Designing a minibinder for a DUF721 domain

The target is a DUF721 domain-containing protein from Rheinheimera.

Target sequence: MASVKPGPEWLSRKLSARCQQQEQKLREVLQKLWPEWRQQGGLGLAYQLQFEHFPQSLLIHVLVPADQREPVLKALPGWQVQLQQTLFKKGIVLKPPLRHISVCSDFPQLDPRCFCVFAEHLTPSG

Starting binder: SLFWSSLTEEQKQLVRLERKIRRSKASNAAKMLAENGEDVSEEDAKSVYWNRFQKLVQQLSDDQLAVVNEYFEEEEEEEQQ

Folding the sequences together gives this model.
């Protein structure tokens, strides 16, 4: 009979797999929501997070042209609620107040301590 | 866990109910409210549960919220099976 021995990789493996699963759920949610946000004025998307503080650490940056800034800012509370509700369908609970989406004219310098993804990495064939 | 035990029974009931309700039809949500003596339309029923849950979540510590998220994670794993 094969024996199983715990080791450092065994002790940390669950956290790594859990982080991968959480990030995959986030990608699926953003892939679902992004087409609609793009039609409403979003040009680009990036997000950052720290897994040890996820989901509250999530911050999404939406690149918006200057002439679309005001309409998008008015829509933003709705986007935050959509994010909350769609994440909840994946079993991820956000705590209010919902401040997970930021509008920018240029992508900011992302925090190097965070896991970061840009939009070209979110769009599979479609 | 110790943080699950730190929730009151009322808080635990709200968490359990919302996990059940989030996948239910509006008619089932309204039926459950009616069984508890609350006469709420099907249109409003899931919002009643959602609003109660959000009010609870706002009151939780970060550690308590983490346990609630783990509870919903367990449901996701069971669904995949």
């Amino acid at each position: 009979m094969a024996s199983v021995k715990p080791g450092p990789e065994w002790l940390s493996r669950k956290l790594s797999a859990r982080c991968q699963q959480q990030e995959q759920k986030l990608r699926e949610v953003l892939q679902k929501l992004w087409p609609e946000w793009r039609q409403q004025g979003g040009l680009g998307l990036a997000y950052q997070l720290q897994f040890e503080h996820f989901p509250q650490s999530l911050l999404i940056h939406v690149l918006v042209p200057a002439d679309q800034r005001e309409p998008v800012l008015k829509a933003l509370p709705g986007w935050q609620v959509q994010l909350q509700q769609t994440l909840f369908k994946k079993g991820i609970v956000l705590k209010p107040p919902l401040r997970h989406i930021s509008v920018c004219s240029d992508f900011p310098q992302l925090d190097p301590r965070c896991f970061c993804v840009f939009a070209e990495h979110l769009t599979p064939s479609g | 866990s110790l943080f699950w035990s730190s929730l009151t029974e009322e808080q635990k009931q709200l968490v359990r109910l919302e996990r059940k309700i989030r996948r239910s039809k509006a008619s089932n949500a309204a039926k459950m409210l009616a069984e508890n003596g609350e006469d709420v339309s099907e249109e409003d029923a899931k919002s009643v549960y959602w609003n109660r849950f959000q009010k609870l979540v706002q009151q939780l510590s970060d550690d308590q919220l983490a346990v609630v998220n783990e509870y919903f994670e367990e449901e996701e794993e069971e669904e995949q099976q």

All structures and changes in binding described here come from computation rather than measurement.

1. The starting binder, our first template, receives Arg22 to Ser, Trp50 to Ile and Leu60 to Tyr. Arg22 in helix 1 lies against target Phe88 and hydrogen-bonds to the backbone of target Lys89. Trp50 in helix 3 covers target Gln84 and Phe88, and the backbone of loop residue Leu60 hydrogen-bonds to target Lys95. The variant is predicted to underperform the template by far. No reliable complex emerges. Shrinking two side chains around target Phe88 may leave that ring poorly covered.

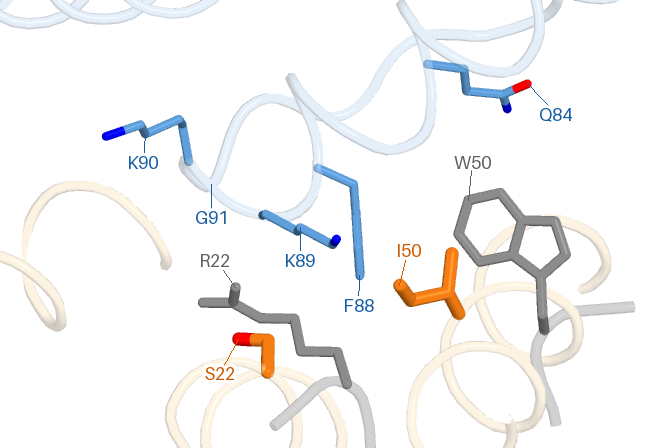
Arg22 to Ser and Trp50 to Ile near target Gln84, Phe88 and Lys89, with old side chains gray, new ones orange and target residues blue. Each close-up shows one of several predicted models, with close polar atoms joined by dashes; the text goes by what most predictions agree on, which may be fewer bonds.

2. Next come Arg22 to Met and, in helix 4, Leu65 to Asp and Phe72 to Tyr. Arg22 holds target Phe88 and Lys89, Leu65 touches target Val93 and Lys95, and Phe72 meets target Phe88, Gly91 and Val93. The set is likely to be very detrimental to binding. Its placement is uncertain, but methionine cannot make arginine's hydrogen bond, and the other mutations bring polar groups to a largely nonpolar surface.

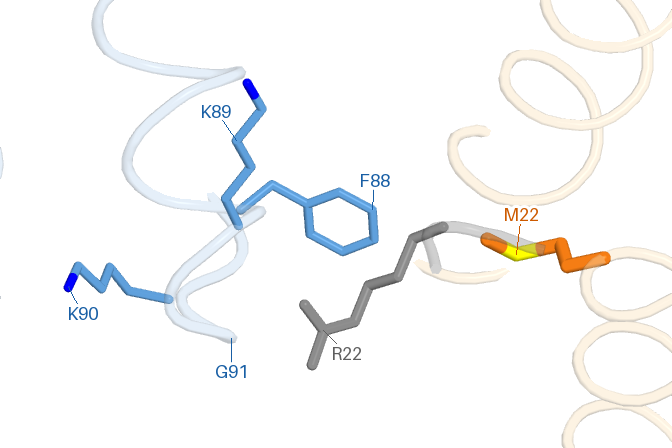
Arg22 to Met, overlaid on the template's pose, near target Phe88 and Lys89.

3. Arg22 to Ser is combined with Val57 to Gln and Glu73 to Trp. Besides Arg22's contacts, this involves Val57 in helix 3, resting on target Val93 and Lys95, and Glu73 in helix 4, salt-bridged to target Arg18. With these mutations, the target is expected to be held much more weakly. The model finds no dependable arrangement. Losing a charge pair, a hydrogen bond or a nonpolar contact could each contribute.

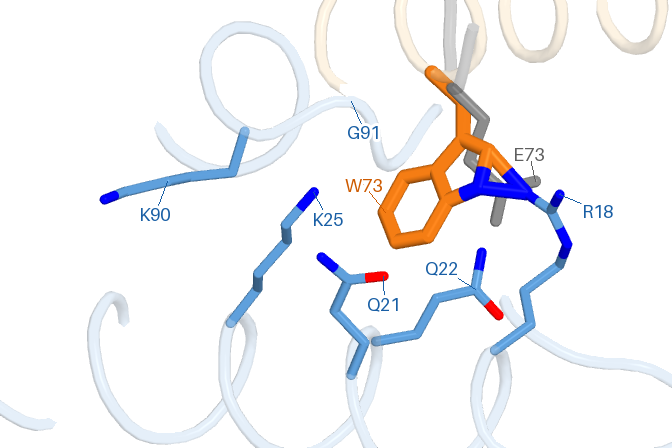
Glu73 to Trp near target Arg18, Gln21, Gln22 and Lys25.

4. Ile21 to Val shortens a helix 1 residue with no lasting target contact. The prediction is that binding stays about the same. Valine makes no steady contact either, so the missing methyl group probably matters little. The template is kept.

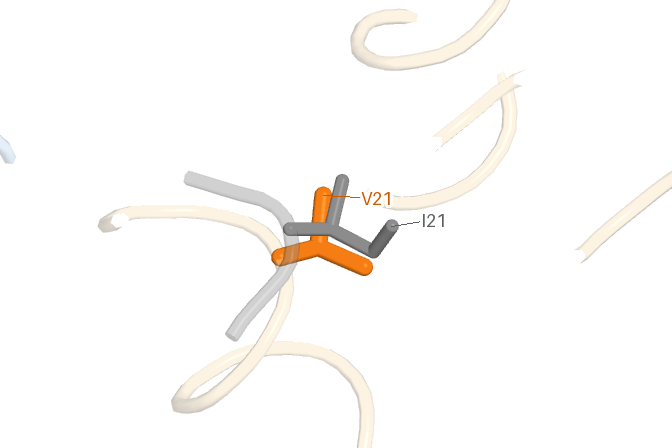
Ile21 to Val, with no target residue close enough to draw.

5. This variant carries Glu18 to Tyr, Gln54 to Met and Asn69 to Gln. Glu18 in helix 1 touches target Phe88, Gln54 in helix 3 hydrogen-bonds to target Gln84, and Asn69 in helix 4 touches target Val93 and bonds to its backbone. Introducing them raises predicted affinity, and the variant becomes the template. Tyr18 meets target Phe88 and Gly91, Met54 reaches target Pro96, and Gln69 keeps the backbone bond while touching target Pro55. Elsewhere, binder Ile21 gains target Phe88 and binder Glu70 pairs with target Arg18, while binder Leu65 and Phe72 lose target Val93 and Phe88, respectively. Better nonpolar coverage may explain the gain, though no mutation is isolated.

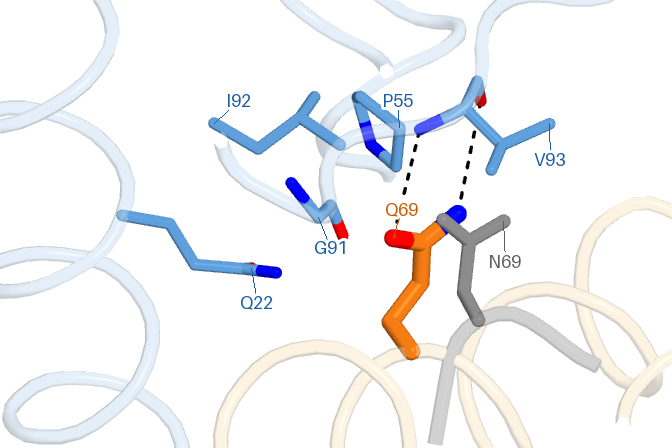
Asn69 to Gln near target Pro55, Gly91, Ile92 and Val93.

6. Here we make Phe53 to Trp, Leu65 to Gly and Glu79 to Asp. Phe53 in helix 3 sits against target Phe88 and Val93, Leu65 touches target Lys95, and Glu79 in helix 4 has no regular partner. In the prediction, the variant falls far short of the template and lacks a trustworthy pose. Tryptophan may crowd the interface, and glycine may destabilize helix 4.

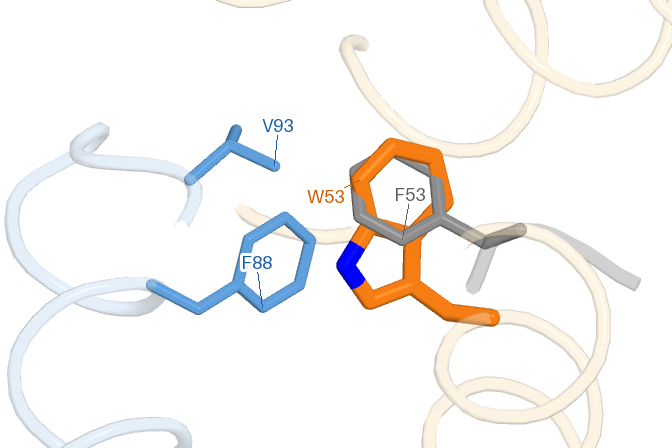
Phe53 to Trp beside target Phe88 and Val93.

7. The mutations are Met54 to Lys, Gln69 to Lys and Glu76 to Asp. Met54 touches target Pro96, Gln69 engages target Pro55 and the Val93 backbone, and Glu76 in helix 4 lies against target Lys90. Together they are likely to harm binding severely. The complex cannot be placed with confidence. Added lysines plausibly suit neither the nonpolar contacts nor a target face already rich in positive charge.

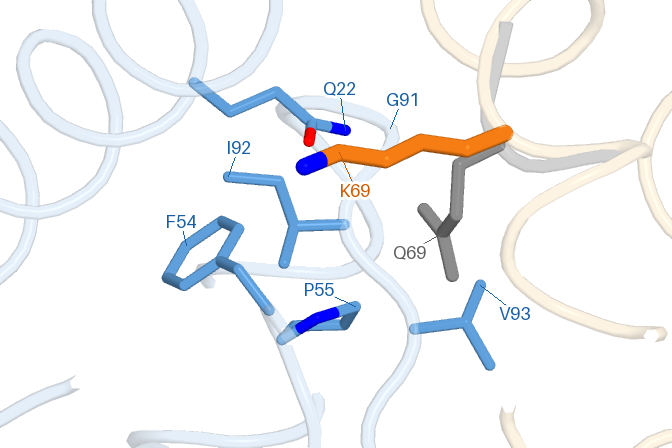
Gln69 to Lys, overlaid on the template's pose, near target Pro55, Gly91 and Val93.

8. Glu76 to Ala alone alters the residue beside target Lys90. Should it be adopted, the target is predicted to be held more tightly, so this becomes the template. Ala76 still touches that lysine, and binder Glu77 gains a salt bridge to target Lys25. Glu76 had no salt bridge to lose, and a small, helix-favoring alanine may let this stretch settle closer.

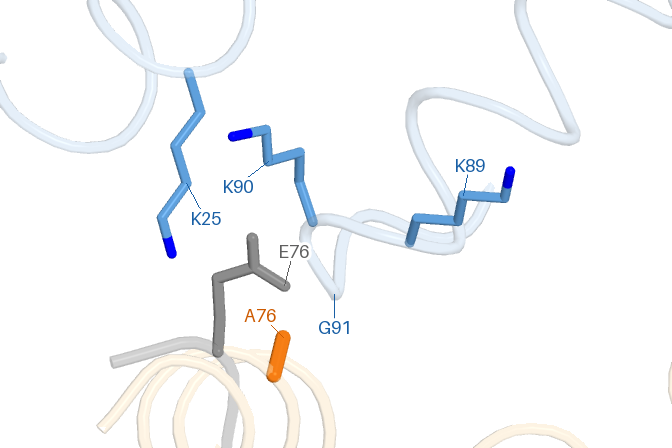
Glu76 to Ala near target Lys25, Lys89 and Lys90.

9. Ile21 to Val now accompanies Met54 to Phe and Glu77 to Asn. Ile21 touches target Phe88, Met54 touches target Pro96, and Glu77 in helix 4 has a hydrogen bond to target Gln21 and the bridge to target Lys25. The expectation is that binding strengthens, and all three mutations enter the template. Val21 retains its contact, Asn77 hydrogen-bonds to target Lys25, and Phe54 spans target Gln84, Phe88, Val93 and Pro96. The broad ring filling a mostly nonpolar patch is an attractive explanation, but it is not tested alone.

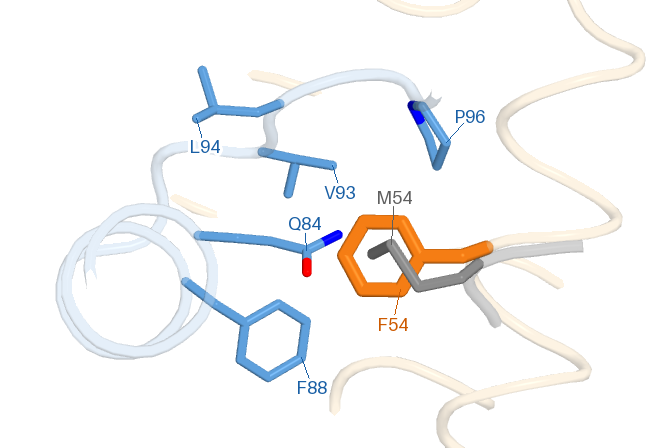
Met54 to Phe among target Gln84, Phe88, Val93 and Pro96.

10. Consider Arg22 to Phe, Asn77 to Ala and Gln80 to Gly. Arg22 lies along target Phe88 and Lys89 with its backbone bond intact, Asn77 bonds to target Lys25, and Gln80, at the end of helix 4, grazes target Lys89 and Lys90. Introducing these sharply lowers predicted affinity. No convincing pose remains, perhaps because neither phenylalanine nor alanine can supply the side-chain hydrogen bonds removed.

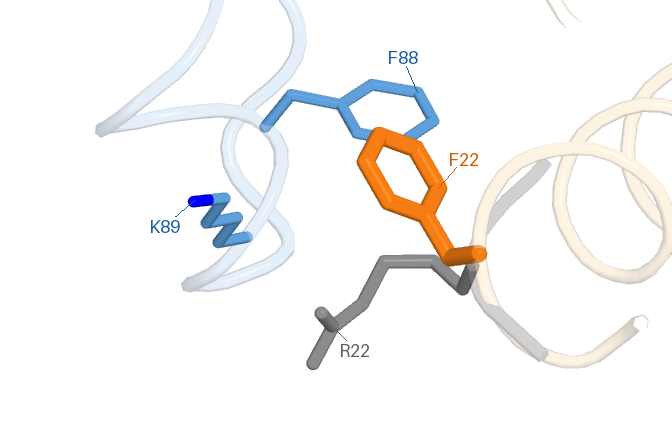
Arg22 to Phe, overlaid on the template's pose, near target Phe88 and Lys89.

11. Phe3 to Met and Lys25 to Met change binder loops, and Ala29 to Asp changes helix 2. None of the old residues consistently touches the target. The variant is predicted roughly to match the template, which stays. Met25 reaches target Phe88 and Lys89 and binder Tyr18 gains target Val93, but binder Glu70 loses its bridge to target Arg18. These changes may offset one another.

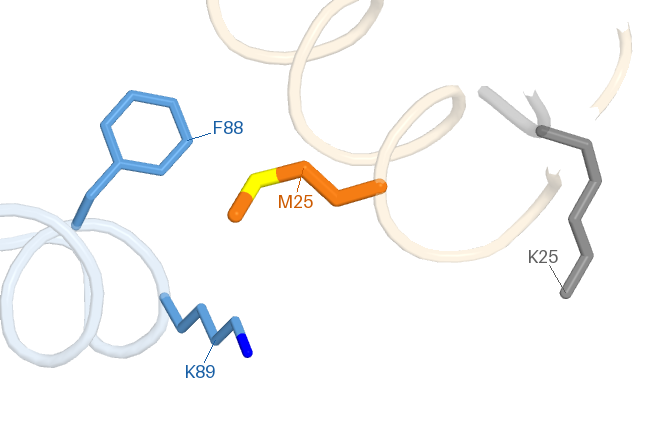
Lys25 to Met near target Phe88 and Lys89, with the old binder overlaid on the new pose.

12. Trp4 to Phe alters a loop residue that makes no stable target contact. It is likely to be neutral for binding and is not retained. Phe4 also stays off the target. Binder Tyr18 picks up target Gly91 and the backbone of binder Glu73 bonds to target Lys25, while the Glu70 bridge to target Arg18 disappears, apparently with little net effect.

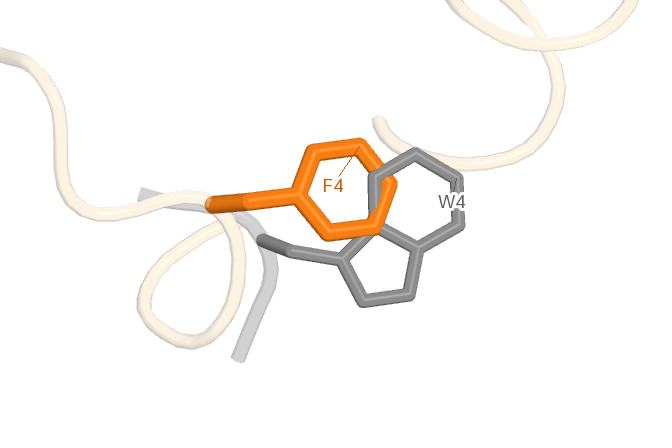
Trp4 to Phe, with no target residue within drawing range.

13. Phe72 to Tyr adds a hydroxyl to the ring lying on target Gly91 and Val93. With it, the target is expected to be held far more weakly. There is no reliable pose to inspect, but the hydroxyl probably lacks room or a hydrogen-bonding partner. This mutation alone could also account for the result of variant 2.

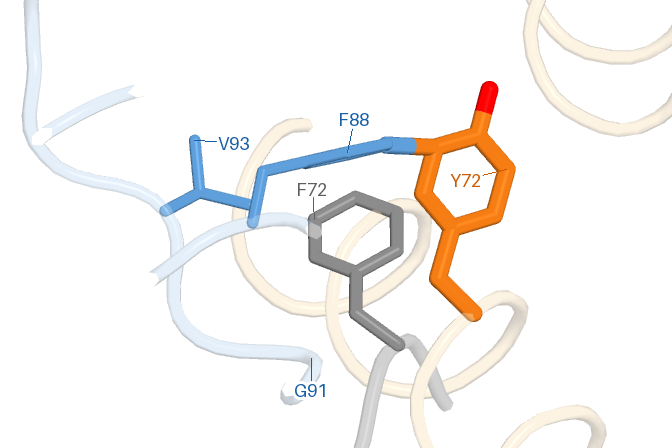
Phe72 to Tyr near target Phe88, Gly91 and Val93.

14. We turn to Arg22 to Ile, Trp50 to Gln and Gln69 to Ile. Arg22 holds target Phe88 and Lys89, Trp50 covers target Gln84, Gln85 and Phe88, and Gln69 touches target Pro55 and now bonds to the backbone of target Gly91. The forecast is that binding weakens greatly. The binder has no well-defined position, plausibly because it loses both an aromatic surface and side chains that hydrogen-bond to the target's backbone.

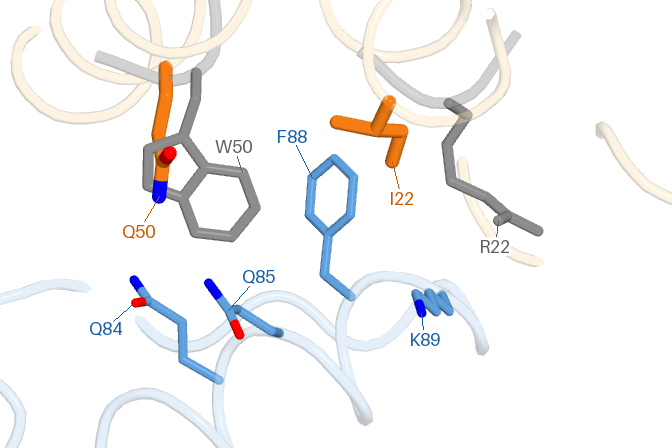
Trp50 to Gln and Arg22 to Ile, overlaid on the template's pose, near target Gln84, Gln85, Phe88 and Lys89.

15. The next set is Leu60 to Gly, Asn77 to Trp and Gln80 to Trp. Leu60's backbone bonds to target Lys95, Asn77 bonds to target Lys25, and Gln80 brushes target Lys89 and Lys90. Introducing them lowers predicted affinity substantially. Gly60 preserves the backbone bond, but neither tryptophan finds a steady partner. The lost bond to target Lys25 and a more flexible loop may contribute, though the contacts do not fully explain so large a drop.

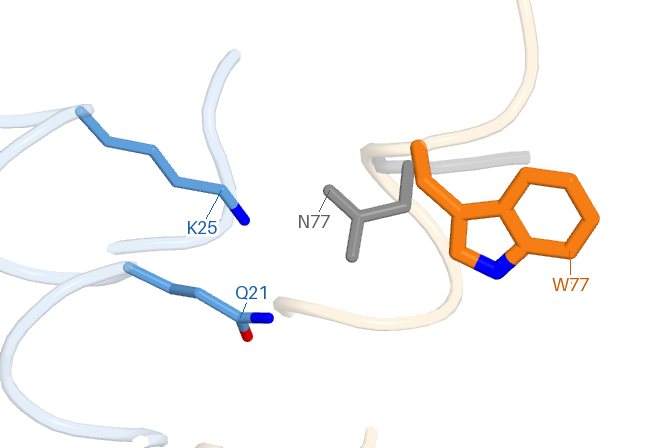
Asn77 to Trp near target Gln21 and Lys25.

16. Leu65 to Phe enlarges a residue now in only faint contact with target Gln56, Val93 and Lys95. Predicted binding is on a par with the template, which is kept. Phe65 settles against target Val93 and Lys95, and binder Gln69 and Glu73 gain hydrogen bonds. However, binder Val57 loses target Val93, and binder Arg22 no longer lies against target Phe88 and Lys89. The larger ring seems merely to redistribute contact.

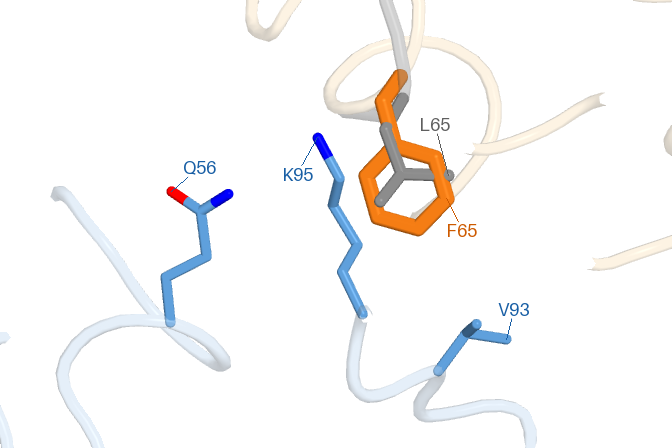
Leu65 to Phe near target Gln56, Val93 and Lys95.

17. Phe53 to Leu comes with Ser61 to Tyr and Gln80 to Glu. Phe53 contacts target Phe88 and Val93, loop residue Ser61 skims target Lys95, and Gln80 skims target Lys89 and Lys90. The combination is likely to be strongly detrimental to binding. Leu53 keeps only target Phe88, Tyr61 remains marginal, and Glu80 forms a salt bridge with target Lys90. Binder Trp50, Asn51 and Val57 gain contacts, but binder Val21 and Arg22 slip off target Phe88. A disturbed nonpolar core probably outweighs the new charge pair.

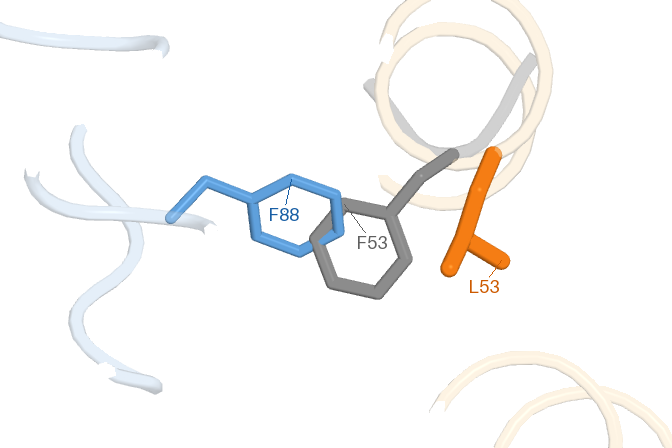
Phe53 to Leu beside target Phe88, with the old binder overlaid on the new pose.

The best design overall is variant 9, predicted to bind far better than the start, with a confidently modelled interface. Relative to the start, it carries Glu18 to Tyr, Ile21 to Val, Gln54 to Phe, Asn69 to Gln, Glu76 to Ala and Glu77 to Asn.

Final binder: SLFWSSLTEEQKQLVRLYRKVRRSKASNAAKMLAENGEDVSEEDAKSVYWNRFFKLVQQLSDDQLAVVQEYFEEEANEEQQ

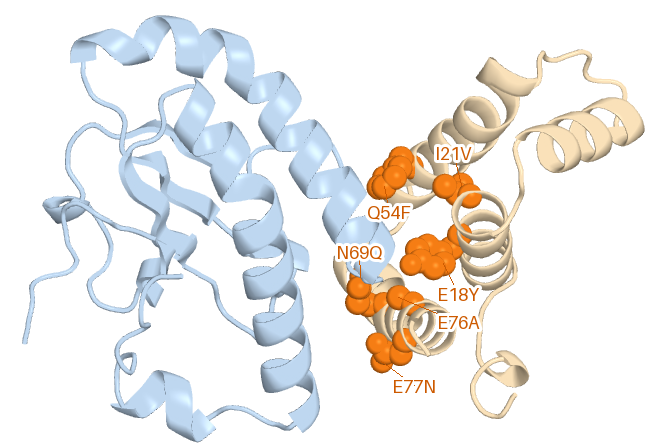
The final complex, with the target pale blue, the binder pale orange and side chains that differ from the start as orange spheres.

The predictions favor close nonpolar coverage of target Phe88, Gly91, Val93 and Pro96. The binder supplies it with aromatic Tyr18, Trp50, Phe53, Phe54 and Phe72, supported by Val21 and Val57. They also favor hydrogen bonds to the target's backbone: binder Arg22 to Lys89, Tyr18 to Phe88 and Gly91, and Gln69 to Gly91. Around this core, the preferred design answers target Arg18 with Glu70 and Glu73, target Lys95 with Asp62 and the Leu60 backbone, and target Lys25 with Asn77, while placing a small alanine at 76 beside target Lys90.

The clearest thing to avoid is tyrosine at binder position 72. The predictions also disfavor variants that replace Arg22, shrink Trp50, resize Phe53, put lysine at 54 and 69, or put aspartate or glycine at 65, although those mutations appear only in combinations. Extra contact from methionine at binder position 25 or phenylalanine at 65 brings no predicted gain.